A glutamate on the target's C-terminal helix is the landmark of this site: the starting antibody surrounds it with aliphatic side chains and pairs it with an arginine. The target is a glutaredoxin domain-containing protein from Actinomycetota, and the binder is an antibody Fv.

Target sequence: MPGRFTGRRGQTEPMATGSEVIVYWRPGCGFCHKLFQRFDRAGIERTERNIWEDPEARAYLRTVTGGNETVPTVVVGGQVLVNPRPEEVVALVELGL

Starting design: VH: QVQLQESGPGLVKPSETLSLTCAVSGYSISSYALLGWIRQPPGKGLEWIGSILLGRVTLYNPSLKSRVTISVDTSKNQFSLKLSSVTAADTAVYYCAGILDGRGKPENWGQGTLVTVSS VL: QSVLTQPPSVSAAPGQKVTISCSGSSSNIGSFPVSWYQQLPGTAPKKLIYDDNKRQSGIPDRFSGSKSGTSATLGITGLQTGDEADYYCGTYDISLGFVFGGGTKLEIK

Computed backbone of the complex, before any changes:
Amino acid sequence: MPGRFTGRRGQTEPMATGSEVIVYWRPGCGFCHKLFQRFDRAGIERTERNIWEDPEARAYLRTVTGGNETVPTVVVGGQVLVNPRPEEVVALVELGL
Amino acid sequence: QVQLQESGPGLVKPSETLSLTCAVSGYSISSYALLGWIRQPPGKGLEWIGSILLGRVTLYNPSLKSRVTISVDTSKNQFSLKLSSVTAADTAVYYCAGILDGRGKPENWGQGTLVTVSS
Amino acid sequence: QSVLTQPPSVSAAPGQKVTISCSGSSSNIGSFPVSWYQQLPGTAPKKLIYDDNKRQSGIPDRFSGSKSGTSATLGITGLQTGDEADYYCGTYDISLGFVFGGGTKLEIK
């Protein structure tokens, strides 16, 4: 599988990660939109939890954000990233975390 | 030659803060996707302490998280470890290491430095 | 007492082959890429294998890695006296972060 880093990320190669990528988001969130665009370009599969439509997701988000509801919040490889830069999540996934 | 080199006091008193610096030569420290600290008590195995991803996102061993700070100083091409409230159990050889952002993701380790925690 | 179990030691004669096992669980080896490290006496660890089965640059092809389920294996063929070292597996664990196996001492007799 050489060359996956030097060009297009193997346009047919799945984005392999050892764990599920979960994104907590809400409608109208500009940072969430940018994150999703970057994930689409990188071929990153994820579970999107809309906190306005999902009370359990909203409750979890409050727990991990210390009582606020900062979005986007990404959970991957046991790590909770509050409003991460898109490239940070991509790097975590590519390192297999 | 790419080199990572640990430096810092070899002797630290109990309850004080262990402070180490890793100097990077051969590459800009910004070329590392992941920078980290690993320790090895004498005669024992390896223990991951923590890492910093892209110079910003910290990942810590949960058993040490309350006592660990990792930071990067790009102007000096260095990154550091602070481990607070040390005890004799923190006596170990401390290694810094890094994974380059690039094909093959090369991993470089420093030579290690012994830190003894003793009165 | 690592969550990644390795035999404490293995031994073989020069020219022979050995395998070193690393047994984990779905929360680590079963979910994350495995790396292997060689630590020669008195030196820092050196990464041999990454992404389960890929050799670092400069590592001879007599070193190999594989993974099946929740177990990983390092293979070394054509053993040389310079291969006498401690060998560690390492991978991420969803609860513990990066974890290393307890290490395997390879003796060349």

Both the structures and the binding outcomes here are predictions, with no experiment behind them. Residues are numbered sequentially along each chain, without an antibody numbering scheme.

That glutamate is target E88. The heavy chain covers it and the helix onward through A91, L92 and L95. The light chain covers the target's tail at G96 and L97, the loop at G18 and S19, and the stretch from G77 to Q79. Each mutant is made from, and compared with, the best design so far, which I call the reference.

## Mutant 1: heavy-chain L53→R

Heavy-chain L53, in CDR-H2, rests against target E88, A91 and L92. Changing it to arginine is expected to hurt badly. The mutant cannot be placed on the target with confidence. Although E88 offers an opposite charge, the patch formed by A91 and L92 probably suits a compact hydrocarbon better than a long, charged side chain.

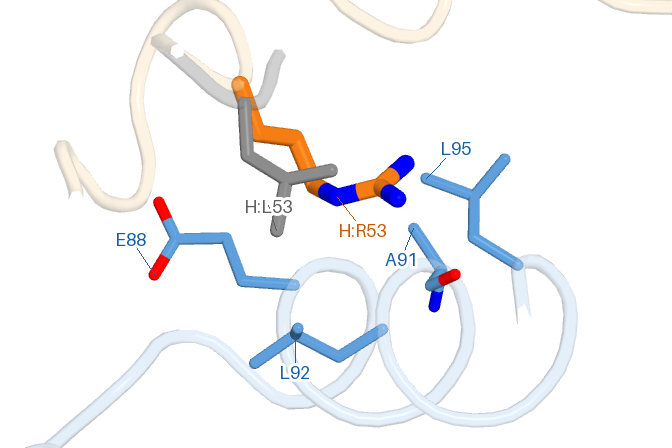
Heavy-chain L53→R laid onto the reference pose, with the old side chain gray, the new one orange, and target E88, A91, L92 and L95 blue. Here and below, any dashes link polar atoms that lie close in one sampled model; a bond that most other predictions lack is treated as absent in the text.

## Mutant 2: heavy-chain R56→I

Heavy-chain R56, also in CDR-H2, forms a salt bridge with target E88 while lying against the like-charged R85. With isoleucine here, predicted affinity is much lower. No reliable pose emerges, which suggests that the salt bridge is worth more than any relief from repulsion.

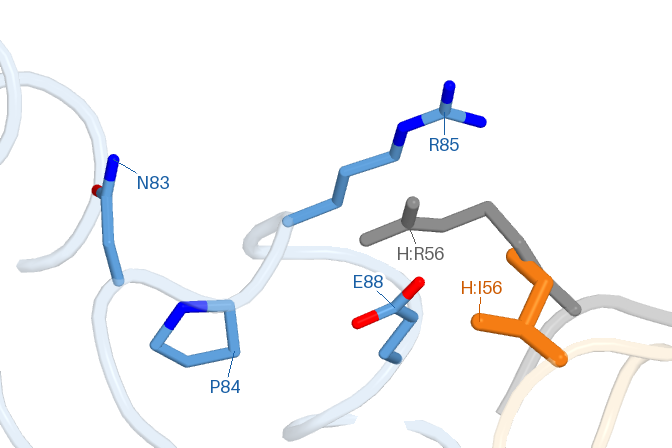
Heavy-chain R56→I beside target N83, P84, R85 and E88.

## Mutant 3: heavy-chain T58→R

Heavy-chain T58 sits in CDR-H2 and has no consistent contact with the target. The predicted effect of arginine is negative. The binding mode becomes uncertain, and there is no lost threonine contact to explain why.

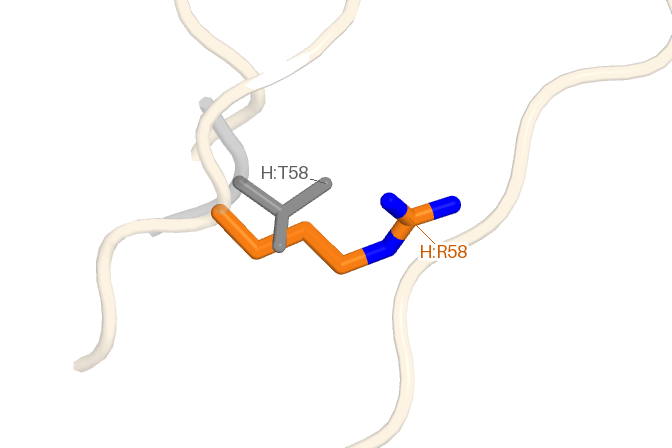
Heavy-chain T58→R, with no target residue near enough to draw.

## Mutant 4: light-chain F98→W

Light-chain F98, in CDR-L3, only grazes target L97. The tryptophan mutant is a far better predicted binder and becomes the reference. W98 packs against L97, and nearby light-chain I94 picks up contact with target G78. The larger indole ring plausibly closes a gap beside the terminal leucine that phenylalanine leaves open.

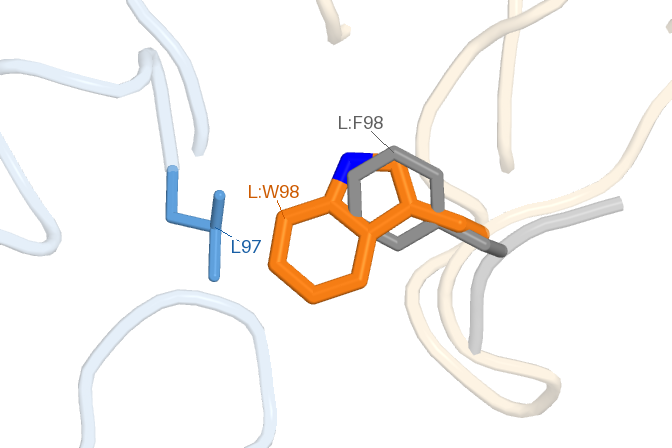
Light-chain F98→W next to target L97.

## Mutant 5: light-chain Y92→F

Light-chain Y92, in CDR-L3, lies against target G77 and L97 and hydrogen bonds to Q79 and the G77 backbone. Phenylalanine removes only the hydroxyl, and this is expected to hurt a great deal. The complex no longer has a trustworthy pose. Since the ring is retained, the missing hydrogen bonds are the likely cause.

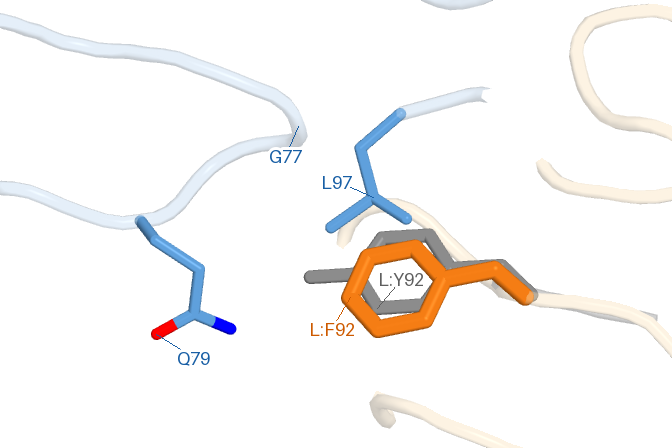
Light-chain Y92→F overlaid on the reference pose, with target G77, Q79 and L97.

## Mutant 6: heavy-chain L54→M

Heavy-chain L54, in CDR-H2, leans on E87, E88 and A91 of the target helix. Methionine leaves predicted affinity about the same, so the reference stays. The pose shifts, but M54 touches the same residues. A flexible nonpolar side chain of similar size can apparently cover the alanine and the glutamate stems about as well.

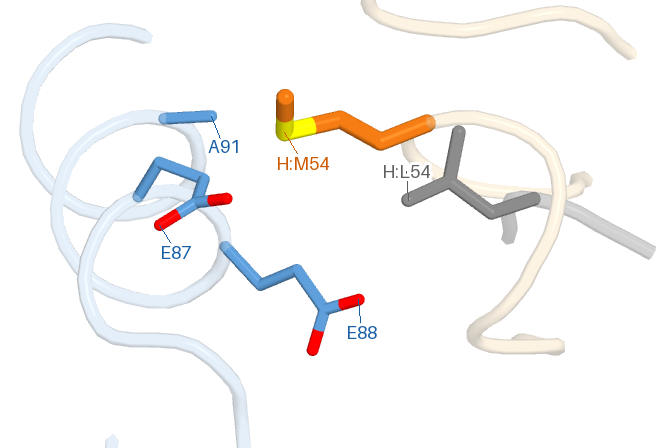
Heavy-chain L54→M with target E87, E88 and A91.

## Mutant 7: light-chain F32→T

In the reference, light-chain F32 of CDR-L1 contacts target G18, S19 and L97. Threonine has a strongly negative predicted effect. It merely brushes those residues and G96. Light-chain I94 also loses target G78, although light-chain Y92 gains packing against Q79. Threonine is probably too small to span the target's loop and tail as the ring does.

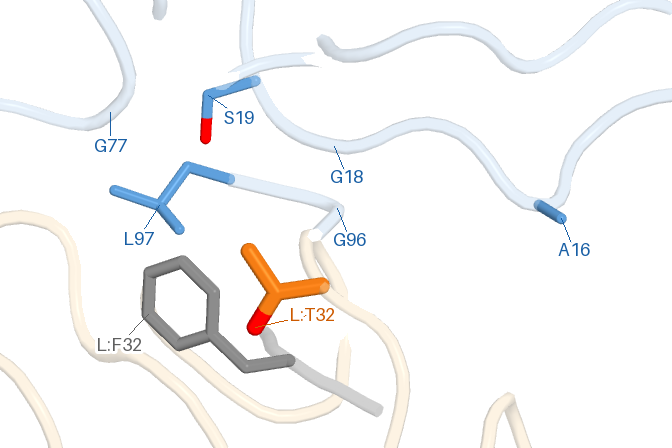
Light-chain F32→T among target A16, G18, S19, G77, G96 and L97.

## Mutant 8: heavy-chain L54→G

This mutation removes the heavy-chain L54 side chain, which covers target E87, E88 and A91. The result is a much poorer predicted binder, with no dependable placement on the target. Lost packing is the simplest explanation, and glycine may also loosen CDR-H2.

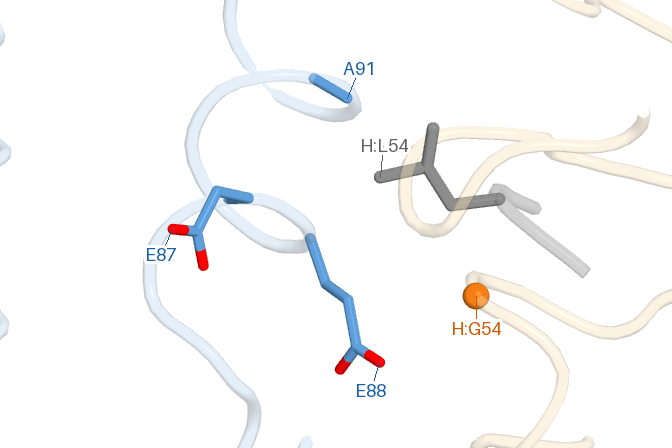
Heavy-chain L54→G opposite target E87, E88 and A91.

## Mutant 9: light-chain S31→T

Light-chain S31, in CDR-L1, makes a backbone-to-backbone hydrogen bond with target G18. The predicted effect of threonine is neutral, and it is not carried forward. T31 keeps the bond, which needs no particular side chain, and adds packing against G18 and S19. Light-chain F32 gains contact with target G77, and light-chain K54 forms a salt bridge with target E13. These additions bring no clear benefit, so extra contacts alone are a poor guide.

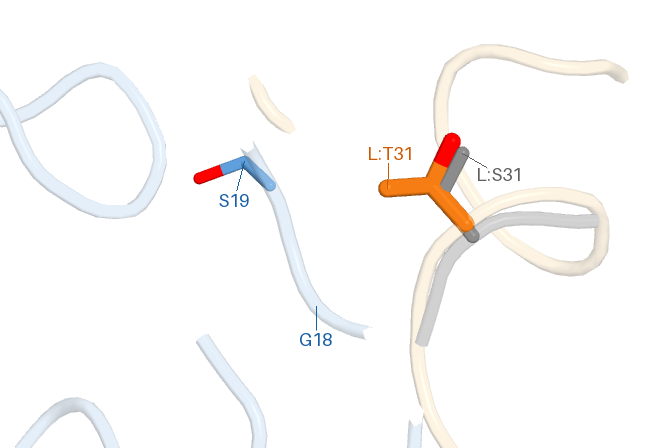
Light-chain S31→T alongside target G18 and S19.

## Mutant 10: heavy-chain R56→Y

Heavy-chain R56 now lies against both target R85 and E88, with its salt bridge to E88 intact. Predicted affinity is far lower with tyrosine, and the docking arrangement is unresolved. As with isoleucine, the likely problem is the loss of the positive charge, which a ring and hydroxyl cannot supply.

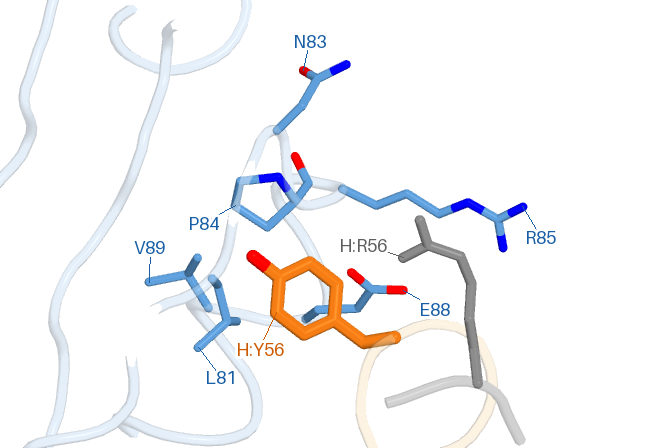
Heavy-chain R56→Y placed on the reference pose, near target L81, N83, P84, R85, E88 and V89.

## Mutant 11: light-chain Y92→S

Serine keeps a hydroxyl but drops the ring of light-chain Y92, the residue that meets target G77, Q79 and L97. The mutation is expected to hurt severely. In a shifted pose, S92 touches L97 but makes neither hydrogen bond. Light-chain F32 trades target G18 for G77, light-chain I94 loses G78, and heavy-chain D101 moves away from target E94. The hydroxyl seems useful only when held at tyrosine's reach.

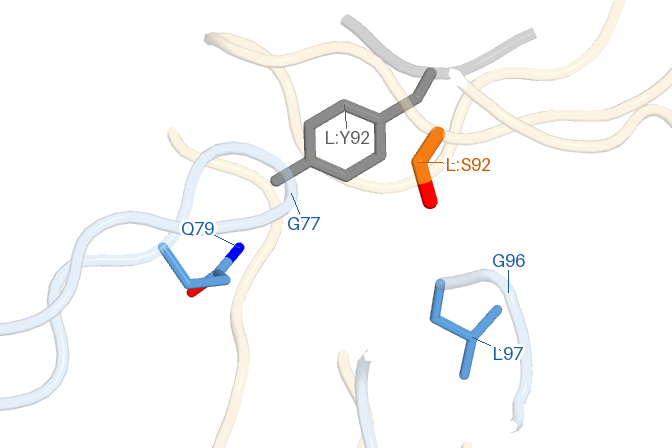
Light-chain Y92→S with target G77, Q79, G96 and L97.

## Mutant 12: heavy-chain D101→L

Heavy-chain D101, in CDR-H3, sits close to target E94, another negative charge. Predicted affinity is higher with leucine, and this mutant, which also carries light-chain W98, becomes the reference. L101 packs against target A91, E94 and L95. Heavy-chain K105 gains a hydrogen bond to the E94 backbone, while heavy-chain I99 loses contact with L95. The gain probably reflects both less repulsion and better nonpolar coverage of the helix, though this mutant cannot separate the two.

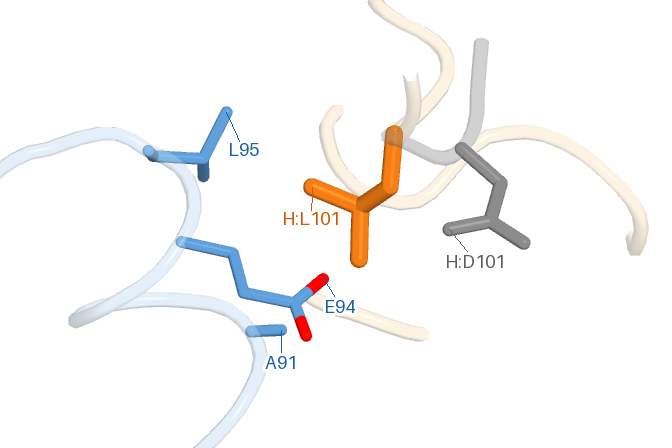
Heavy-chain D101→L beside target A91, E94 and L95.

## Mutant 13: light-chain Y92→R

Light-chain Y92 still hydrogen bonds to target G77 and Q79 and rests on G77 and L97. Arginine makes a poorer predicted binder. It keeps the G77 backbone bond and the L97 contact, but loses the Q79 bond and the G77 packing. Heavy-chain K105 also leaves target L95, and light-chain F32 leaves S19. A long hydrogen bond donor appears to do only part of tyrosine's job.

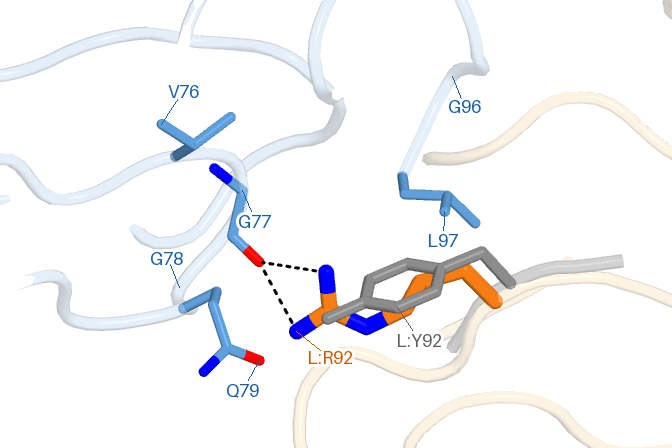
Light-chain Y92→R amid target V76, G77, G78, Q79, G96 and L97.

## Mutant 14: heavy-chain R56→Y

Tyrosine again replaces heavy-chain R56, the partner of target E88 and neighbor of R85, this time with heavy-chain L101 present. The predicted effect is sharply negative, and no convincing pose is found. Added packing farther along the helix does not seem to compensate for the salt bridge.

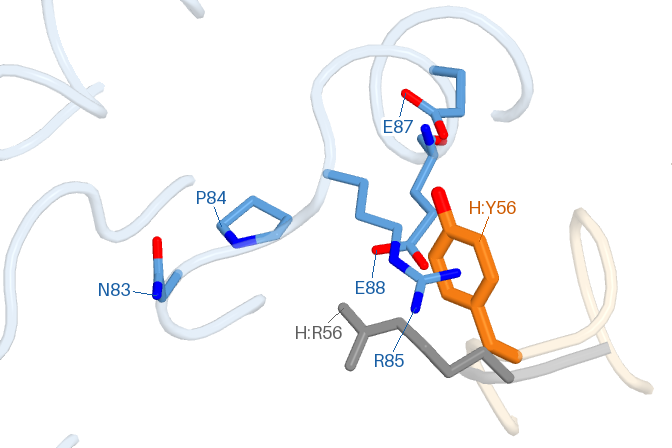
Heavy-chain R56→Y superimposed on the reference pose, with target N83, P84, R85, E87 and E88.

## Mutant 15: heavy-chain L54→T

In this reference, heavy-chain L54 touches target E87 and E88. Threonine lowers predicted affinity considerably. It only skims E87, E88 and A91, and heavy-chain K105 loses contact with target L95. Together with the methionine and glycine mutants, this suggests that the position needs a nonpolar side chain long enough to reach the helix.

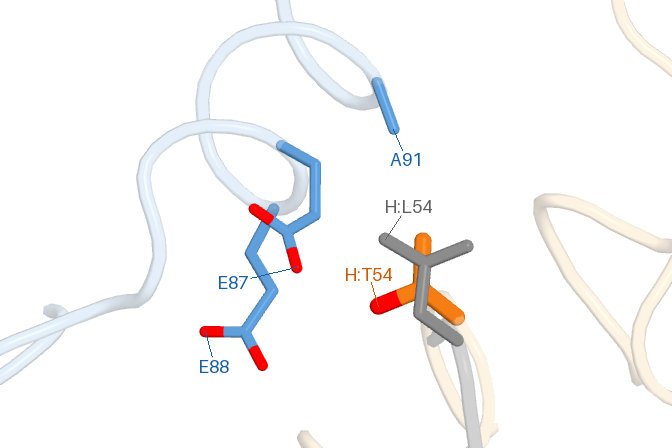
Heavy-chain L54→T facing target E87, E88 and A91.

## Mutant 16: heavy-chain L34→V

Heavy-chain L34, in CDR-H1, meets target L95. The valine mutant is a far poorer predicted binder, and its position on the target is uncertain. Valine is still hydrophobic, but being shorter and branched nearer the backbone, it may miss L95 or disturb local packing.

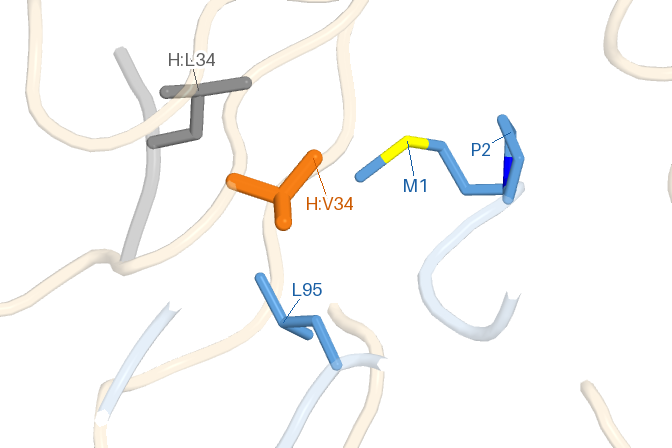
Heavy-chain L34→V near target M1, P2 and L95.

## Mutant 17: light-chain Y92→D

Aspartate puts a short acidic side chain where light-chain Y92 engages target G77, Q79 and L97. This is expected to hurt greatly. The prediction settles on no clear binding mode. A carboxylate probably fits poorly because it lacks the ring's reach, cannot donate a hydrogen bond and brings charge next to a leucine.

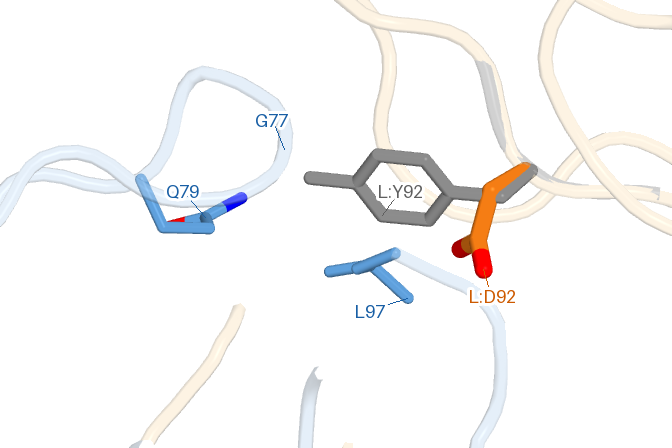
Light-chain Y92→D laid over the reference pose, beside target G77, Q79 and L97.

## Mutant 18: light-chain Y92→V

Here a small hydrocarbon replaces light-chain Y92 at target G77, Q79 and L97. Predicted affinity is much lower. V92 retains only the L97 contact, so the lost hydrogen bonds and G77 packing are likely responsible. The heavy-chain contacts also rearrange: L54 gains target A91, and R103 touches target G96 and bonds to the E94 backbone. Meanwhile, heavy-chain L101 and K105 lose their hold on E94, and K105 leaves L95.

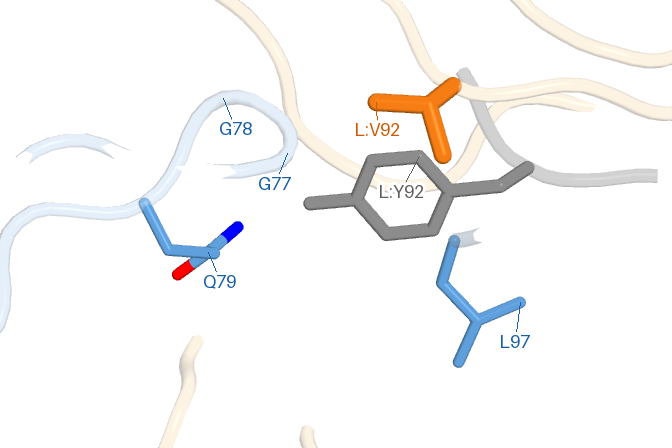
Light-chain Y92→V with target G77, G78, Q79 and L97.

## What the predictions favor

The best design is mutant 12, combining light-chain F98→W / heavy-chain D101→L. It is a far better predicted binder than the starting design, and its interface is modelled with confidence.

Final design: VH: QVQLQESGPGLVKPSETLSLTCAVSGYSISSYALLGWIRQPPGKGLEWIGSILLGRVTLYNPSLKSRVTISVDTSKNQFSLKLSSVTAADTAVYYCAGILLGRGKPENWGQGTLVTVSS VL: QSVLTQPPSVSAAPGQKVTISCSGSSSNIGSFPVSWYQQLPGTAPKKLIYDDNKRQSGIPDRFSGSKSGTSATLGITGLQTGDEADYYCGTYDISLGWVFGGGTKLEIK

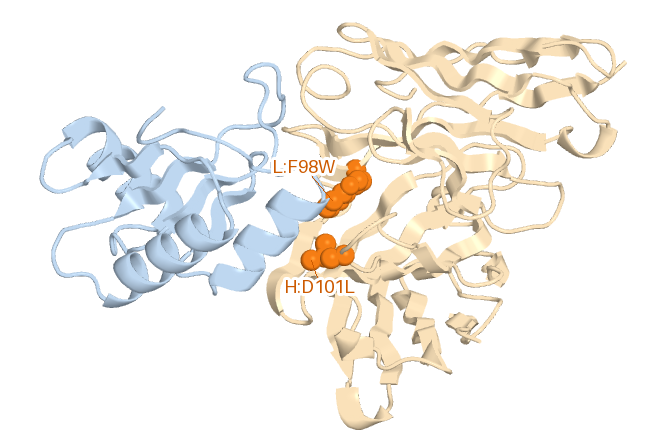
The whole final complex, with the target pale blue, the binder pale orange and the side chains that differ from the start as orange spheres.

Along the target helix, the predictions favor nonpolar side chains with enough reach: leucine at heavy-chain 34, 53 and 101, and leucine or methionine at heavy-chain 54. They also favor arginine at heavy-chain 56 to pair with target E88, despite the nearby R85.

Around target L97, they favor aromatic rings: light-chain F32, Y92 and W98. Tyrosine at 92 appears to supply both packing and well-placed hydrogen bonds to target G77 and Q79, and no replacement tried matches it. Light-chain 31, which bonds through its backbone, accepts serine or threonine.

The predictions argue against shortening the packing side chains, removing the light-chain Y92 hydroxyl, giving up the salt bridge to target E88, leaving an acid opposite target E94, or putting arginine at heavy-chain 53 or 58. Both predicted gains come from positions with a marginal contact or a like-charge neighbor, so the favored approach is to improve such spots while keeping the established contacts intact.